Side-chain edits in a minibinder against a DUF2312 protein

The site on this DUF2312 domain-containing protein from Methylocystaceae poses a problem of mixed chemistry. Its helices present phenylalanine, methionine and leucine alongside aspartates, arginines and a lysine. A binder has to cover oily surface while accommodating charged groups that are costly to take out of water.

Target sequence: MGPDDRSFLEQMATTLDASIRELESDAEHLSADIGEERVAELRAFFRRELEPIDLEEIRGTLDFDDRRLLSLWVRLERNRARRVAAGRKTMALDAGREDIDVSAYDKSKKT

The starting binder is a helical protein of 63 residues: SSPKEQKELSDNALFAIDFGSKFGPKNPQAREYTKSYLRQLRKKVKDPEVRRKIREELAFLEQ

Predicted structure:
Amino acid sequence: MGPDDRSFLEQMATTLDASIRELESDAEHLSADIGEERVAELRAFFRRELEPIDLEEIRGTLDFDDRRLLSLWVRLERNRARRVAAGRKTMALDAGREDIDVSAYDKSKKT
Amino acid sequence: SSPKEQKELSDNALFAIDFGSKFGPKNPQAREYTKSYLRQLRKKVKDPEVRRKIREELAFLEQ
């Protein structure tokens, strides 16, 4: 439980992995309720992979379940990005433990 | 400390603040790890705005 940067990042990754699994399960169940065809429309809408007139048509027809699924996808995207960032920080921490800080030897940076 | 080091410390603090705000209320372990980590960063971060955000997040997590 100490103030170890690695320990914090590992706990963060564990928490994010659990959250991602829950969100994936929730999105999967809601997708089954909404139906395959509508989910495909919502996915194209989410990714902006449609003509503007089609995006506006979908936007005008979003019901409660549609908005909830889109919200779950936003949260998934954000948590997956956080998880990637946590992994990158862990790798940087490991590399930093072995690196020599050459900027401490470059006097031109002090002017 | 160097400007590069201070930028990295600030980025780490903001990253931890985001995590603590999202997961700290419902996950006691995440809350305590975040508090401990932010206290360490507070000792090293010089940017006044980041230090203020650390104080605010610690107060939020203490309640």

All structures and binding outcomes here are computer predictions, and none is measured. Each mutant is compared with the parent sequence, meaning the best design up to that point, and edits are always on the binder.

The first mutant combines F19S and F23N on binder helix 1. F19 rests against target F8, M12 and T15, and F23 against target T15, L16 and S19. Looking at this pair, the predicted binding verdict is strongly unfavorable. The mutant cannot be placed reliably on the target, and the parent sequence stays. Trading two rings for small polar groups probably removes much of the buried surface, though the pair does not separate their contributions.

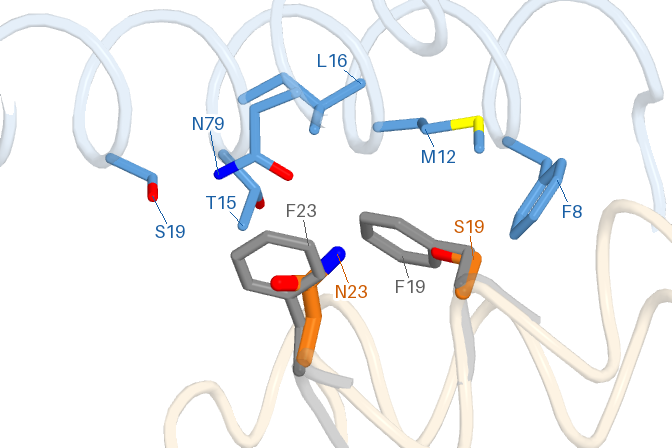
F19S and F23N are laid onto the parent pose near target F8, M12, T15, L16, S19 and N79, with old side chains gray, new ones orange and target residues blue. The close-ups each come from a single predicted structure, whose polar contacts are dashed; the text goes by what most predictions agree on, which may be fewer bonds.

Q29W, on helix 2, replaces a glutamine that leans on target Q11. The complex with this mutant is predicted to hold less tightly than the parent complex. No dependable structure emerges, so contacts cannot explain the loss. The bulky indole may fit poorly beside a polar partner, and the edit is dropped.

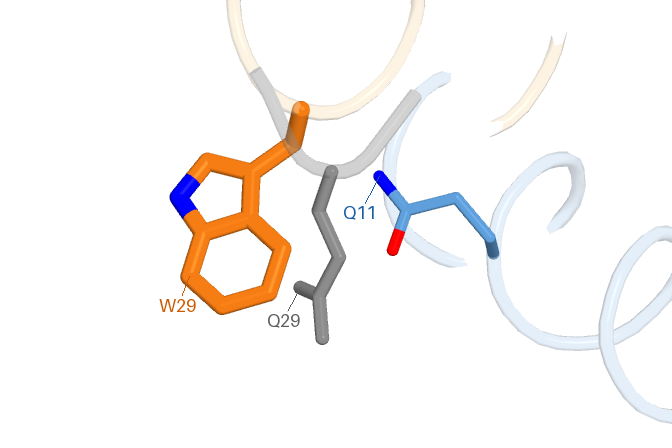
Q29W is shown with target Q11.

S36E and Y37H change neighbors on helix 2, where S36 grazes target P3 and Y37 lies against target D5 and F8. If we introduce both, we expect roughly steady binding. E36 finds no lasting partner, while H37 still meets target D5 and F8. The flat imidazole can apparently stand in for the tyrosine ring here, but neither edit is kept.

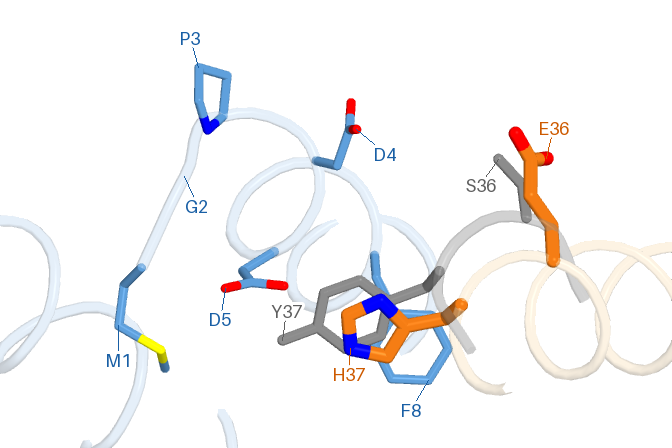
S36E and Y37H are shown with target M1, G2, P3, D4, D5 and F8.

F19Q changes only the helix 1 ring that covers target F8, M12 and T15. For this edit, the computed verdict is unfavorable. The binding geometry becomes uncertain, and F19 stays. Glutamine has reasonable reach, but its amide likely makes a poor partner for the target's phenylalanine and methionine.

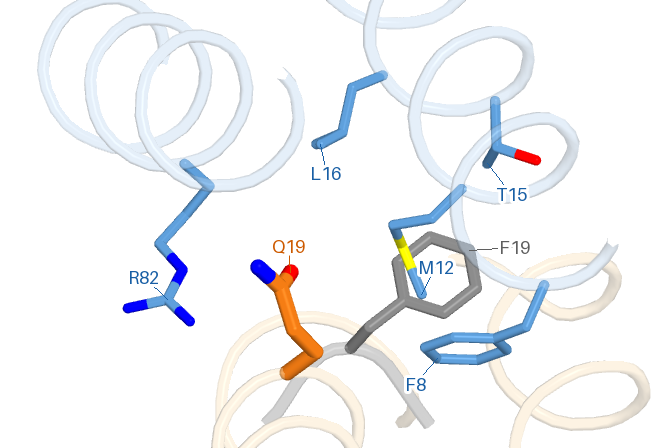
F19Q is shown with target F8, M12, T15, L16 and R82.

A16S and T34E approach target F8 from different helices: A16 sits against it from helix 1, and T34 just reaches it from helix 2. In the model, this mutant binds less tightly than the parent sequence. It has no trustworthy placement and is set aside. A hydroxyl or a charge beside the target's ring could be costly to desolvate, and either edit may be responsible.

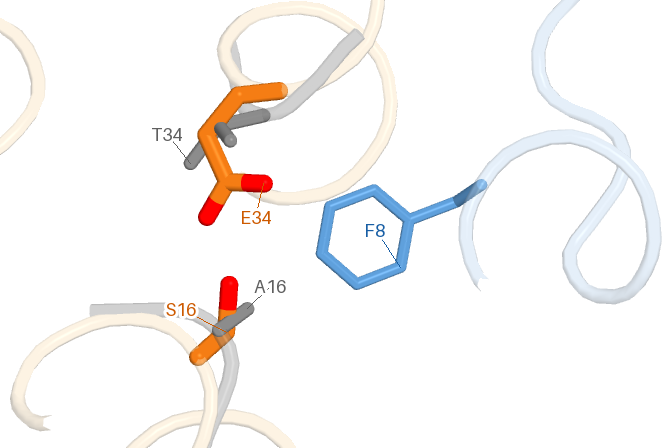
A16S and T34E are laid onto the parent pose beside target F8.

E8V replaces a helix 1 glutamate that has no lasting contact with the target. If we introduce it, the prediction is tighter binding. Binder V8 only brushes target D99, which is little to explain a gain. Removing a negative charge near target E98 and D99 may relieve repulsion. E8V joins the parent sequence.

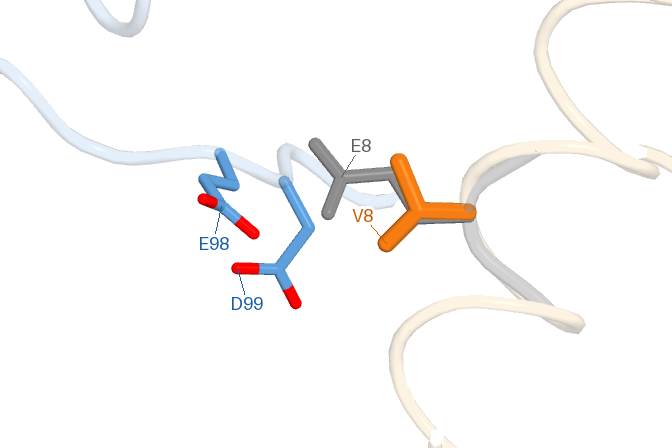
E8V is shown near target E98 and D99, with the old binder laid onto the new pose.

T34L enlarges the helix 2 threonine at the edge of target F8. Looking at T34L, the predicted verdict is strongly unfavorable. No reliable complex results, and T34 is retained. Leucine suits an aromatic neighbor chemically, so the likelier trouble is lack of room, which could also apply to the earlier glutamate at this position.

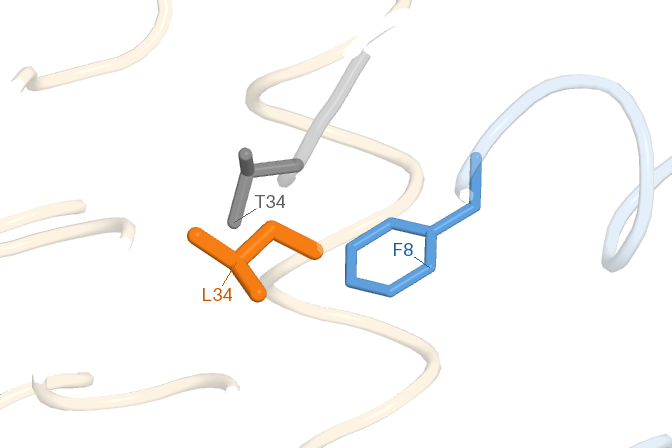
T34L is shown with target F8.

Y37S removes a helix 2 ring that, in the current parent, lies against target D5 and F8 and hydrogen bonds to D5. The modelled complex holds less tightly than that of the parent sequence. S37 makes no persistent contact, and the binder sits differently on the target. Serine is probably too short to span a gap that tyrosine and histidine both bridge, so Y37 stays.

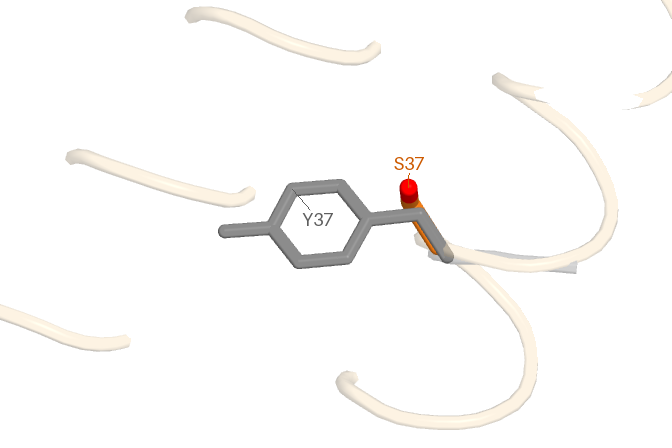
Y37S is shown with the old binder laid onto the new pose and no target residue near enough to draw.

D18F and T34F put a ring on each of helices 1 and 2. Binder D18 forms a salt bridge with target R82, and T34 lightly touches target F8. With both edits, we expect much looser binding. The mutant has no well-defined position and is discarded. Losing the charge pair and crowding position 34 are both plausible causes.

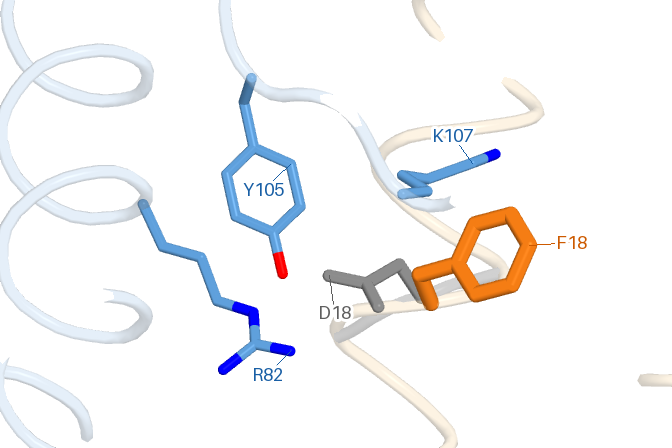
D18F is laid onto the parent pose near target R82, Y105 and K107.

D18Q swaps that same partner of target R82 for a neutral amide. Here the computed binding verdict is unfavorable. Q18 holds no target residue steadily. On helix 2, Q29 also loses its contact with target Q11, and Q40 its hydrogen bond to target D4. Polarity alone seems a poor substitute for a negative charge opposite arginine, and D18 remains.

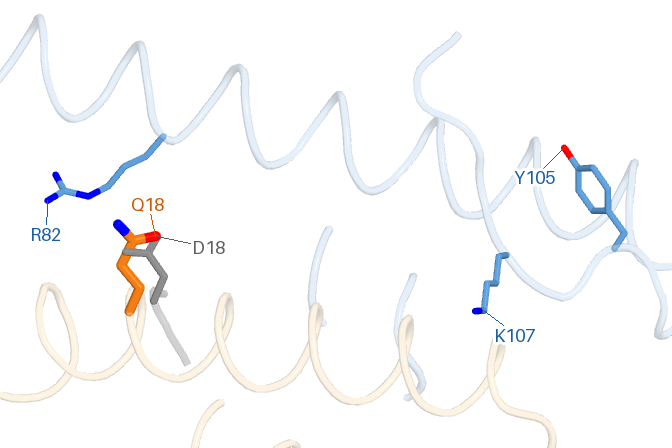
D18Q is shown with target R82, Y105 and K107.

R42L on helix 2 and E62S on helix 3 replace charged residues that have no stable contact with the target. This mutant is predicted to bind far more tightly than the parent sequence. Neither new residue engages the target, and the links from binder Q29 to target Q11 and from binder Q40 to target D4 disappear, so the contacts do not explain the gain. One possibility is that the binder's own helices settle together differently. Both edits are carried forward, with no way to credit either alone.

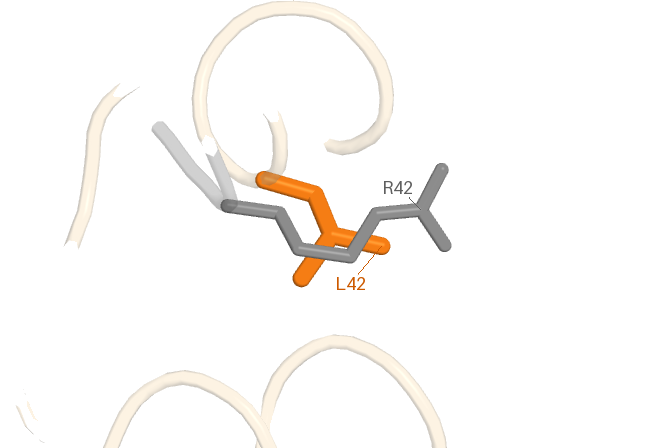
R42L is shown with no target residue close enough to draw.

F15A trims a helix 1 ring nestled among target M12, A85, A86 and K89. If we introduce it, the model gives much looser binding. Binder A15 keeps only a glancing contact with target K89. The ring spans two distant stretches of the target chain, and a methyl group presumably leaves that space empty. F15 is kept.

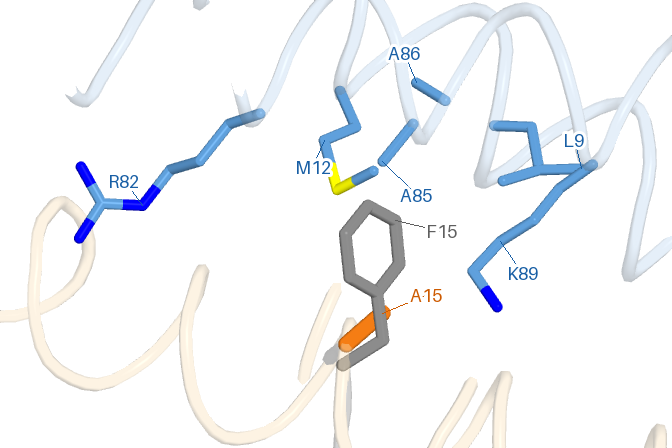
F15A is shown with target L9, M12, R82, A85, A86 and K89.

F23Y adds a hydroxyl to the helix 1 ring that now contacts target T15, L16, S19 and N79. Looking at F23Y, the predicted verdict is about neutral. Y23 lies against target L16, N79 and R82 and hydrogen bonds to N79, but gives up target T15 and S19. The gains and losses appear to cancel, and the parent sequence keeps F23.

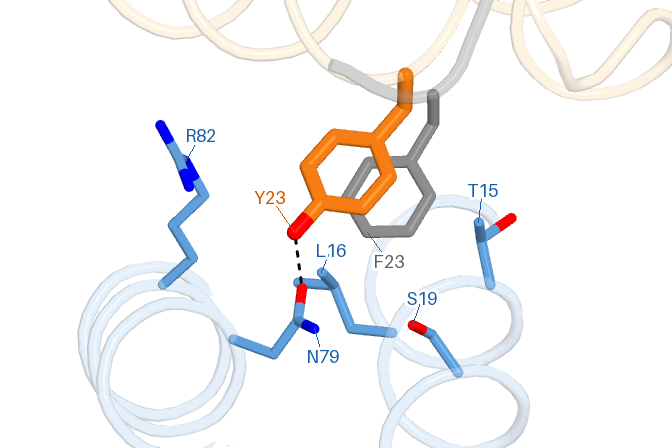
F23Y is shown with target T15, L16, S19, N79 and R82.

V8I and A16E both fall on helix 1, where V8 now rests on target M1 and A16 on target F8. The complex with this mutant is computed to be far weaker than the parent complex. The binder shifts to another arrangement, in which I8 has no regular partner and E16 forms a salt bridge with target R59. A long, charged side chain probably cannot occupy the alanine's place against target F8, although V8I may contribute. Neither edit is kept. A new salt bridge says little about a design when the rest of the interface has moved.

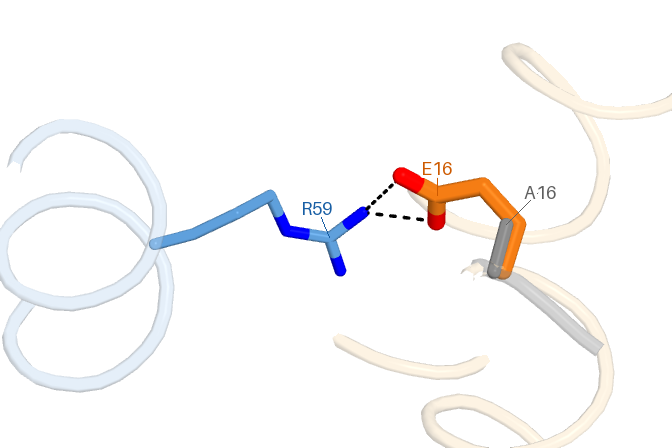
A16E is shown with target R59, the old binder being laid onto the new pose.

Y33N shortens a helix 2 tyrosine that fits against target F8, Q11 and M12 and hydrogen bonds to target T15 and the backbone of Q11. With this edit, we expect much looser binding. N33 still touches and hydrogen bonds to target Q11, but no longer reaches F8, M12 or T15. Tyrosine likely suits this mixed patch because it offers both a ring and a distant hydroxyl. Y33 stays.

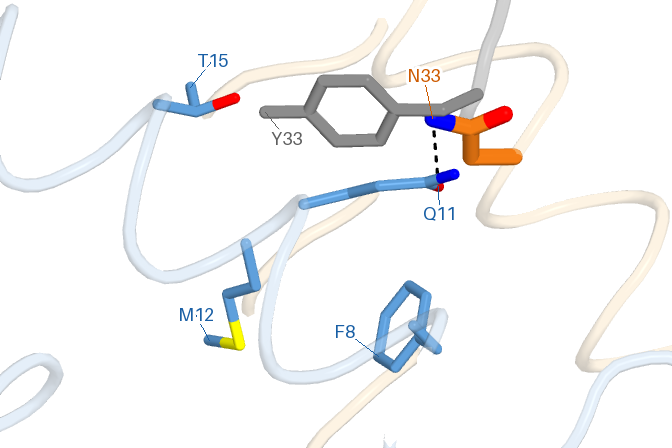
Y33N is shown with target F8, Q11, M12 and T15.

F23S and Y33N together remove the ring on target T15, L16, S19 and N79 and the ring on target F8, Q11 and M12. For the pair, the modelled verdict is strongly unfavorable. S23 falls out of regular contact, and N33 again holds only target Q11. Since Y33N is already very costly alone, the share due to F23S is unclear. The parent sequence is unchanged.

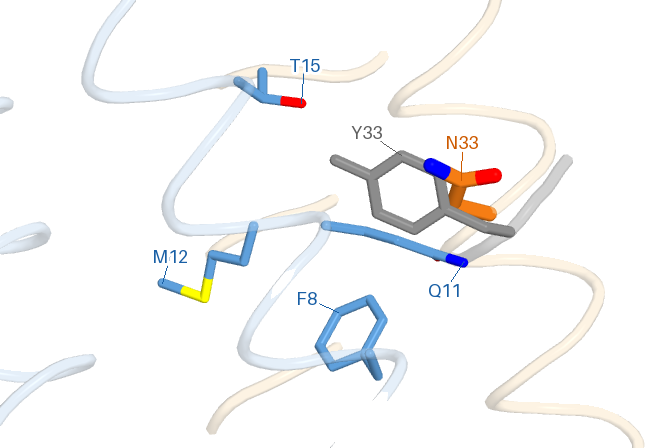
Y33N in the double mutant is shown with target F8, Q11, M12 and T15.

K22D reverses the charge of a helix 1 lysine that lies against target R82. The resulting complex is predicted to hold more tightly than that of the parent sequence. D22 keeps the contact with target R82 and adds a salt bridge to it. Turning a pair of like charges into an attractive pair is the likely reason, one helical turn from binder D18. K22D is carried forward.

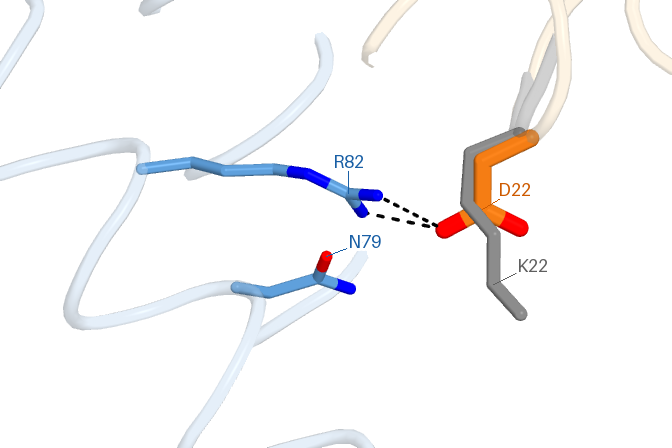
K22D is shown with target N79 and R82.

Y37I and Q40M alter helix 2, where Y37 contacts target D4, D5 and F8 and hydrogen bonds to D5, and Q40 rests on target D4. If we introduce both, the prediction is much looser binding. I37 keeps target D4 and F8 but loses D5, while M40 only skims target D4 and D5. Binder F15 gains target L9, but Y33 loses its hydrogen bonds and T34 its contact with target F8. Nonpolar side chains may suit this acidic patch poorly and displace the helix, though the two edits are not separated. Both are dropped.

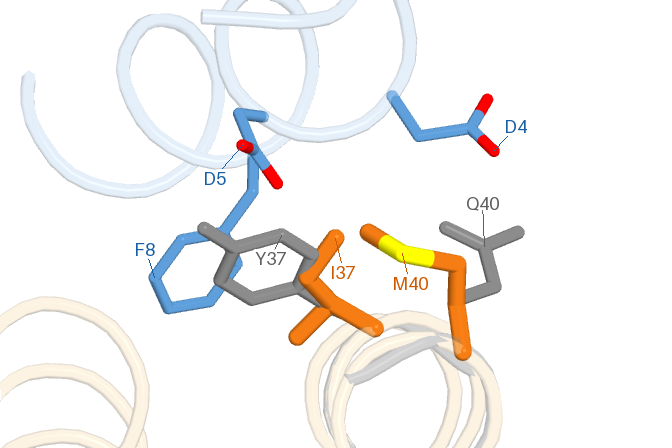
Y37I and Q40M are shown with target D4, D5 and F8, the old binder being laid onto the new pose.

The best design of the series carries E8V, K22D, R42L and E62S. Its interface is modelled with confidence, and it is predicted to bind far more tightly than the starting binder.

Final sequence: SSPKEQKVLSDNALFAIDFGSDFGPKNPQAREYTKSYLRQLLKKVKDPEVRRKIREELAFLSQ

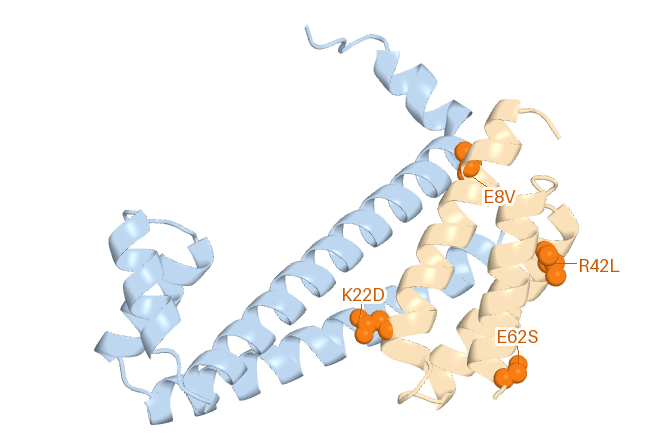
The whole final complex is shown with the target pale blue, the binder pale orange and side chains that differ from the start as orange spheres.

Against this target, the predictions favor an aromatic core. Binder F15 spans target M12, A85, A86 and K89, F19 covers target F8, M12, T15 and L16, and Y33 combines ring contact with hydrogen bonds to target Q11 and T15. Position 23 accepts phenylalanine or tyrosine. Position 37 appears to want a ring with a polar edge beside target D5 and F8, either tyrosine or, as tested alongside S36E, histidine. Close to target F8, the small binder residues A16 and T34 are favored, although position 16 is only ever edited in pairs.

Around that core, the predictions favor matched charges: aspartates at binder 18 and 22 facing target R82, with D18 also reaching target R78, and valine over glutamate at binder 8. L42 and S62 are favored as a pair despite having no steady target contact. The changes to avoid are replacing core rings with small or nonaromatic polar groups, adding bulk or charge at the small positions beside target F8, removing negative charge opposite target R82, and making positions 37 and 40 both nonpolar against target D4 and D5.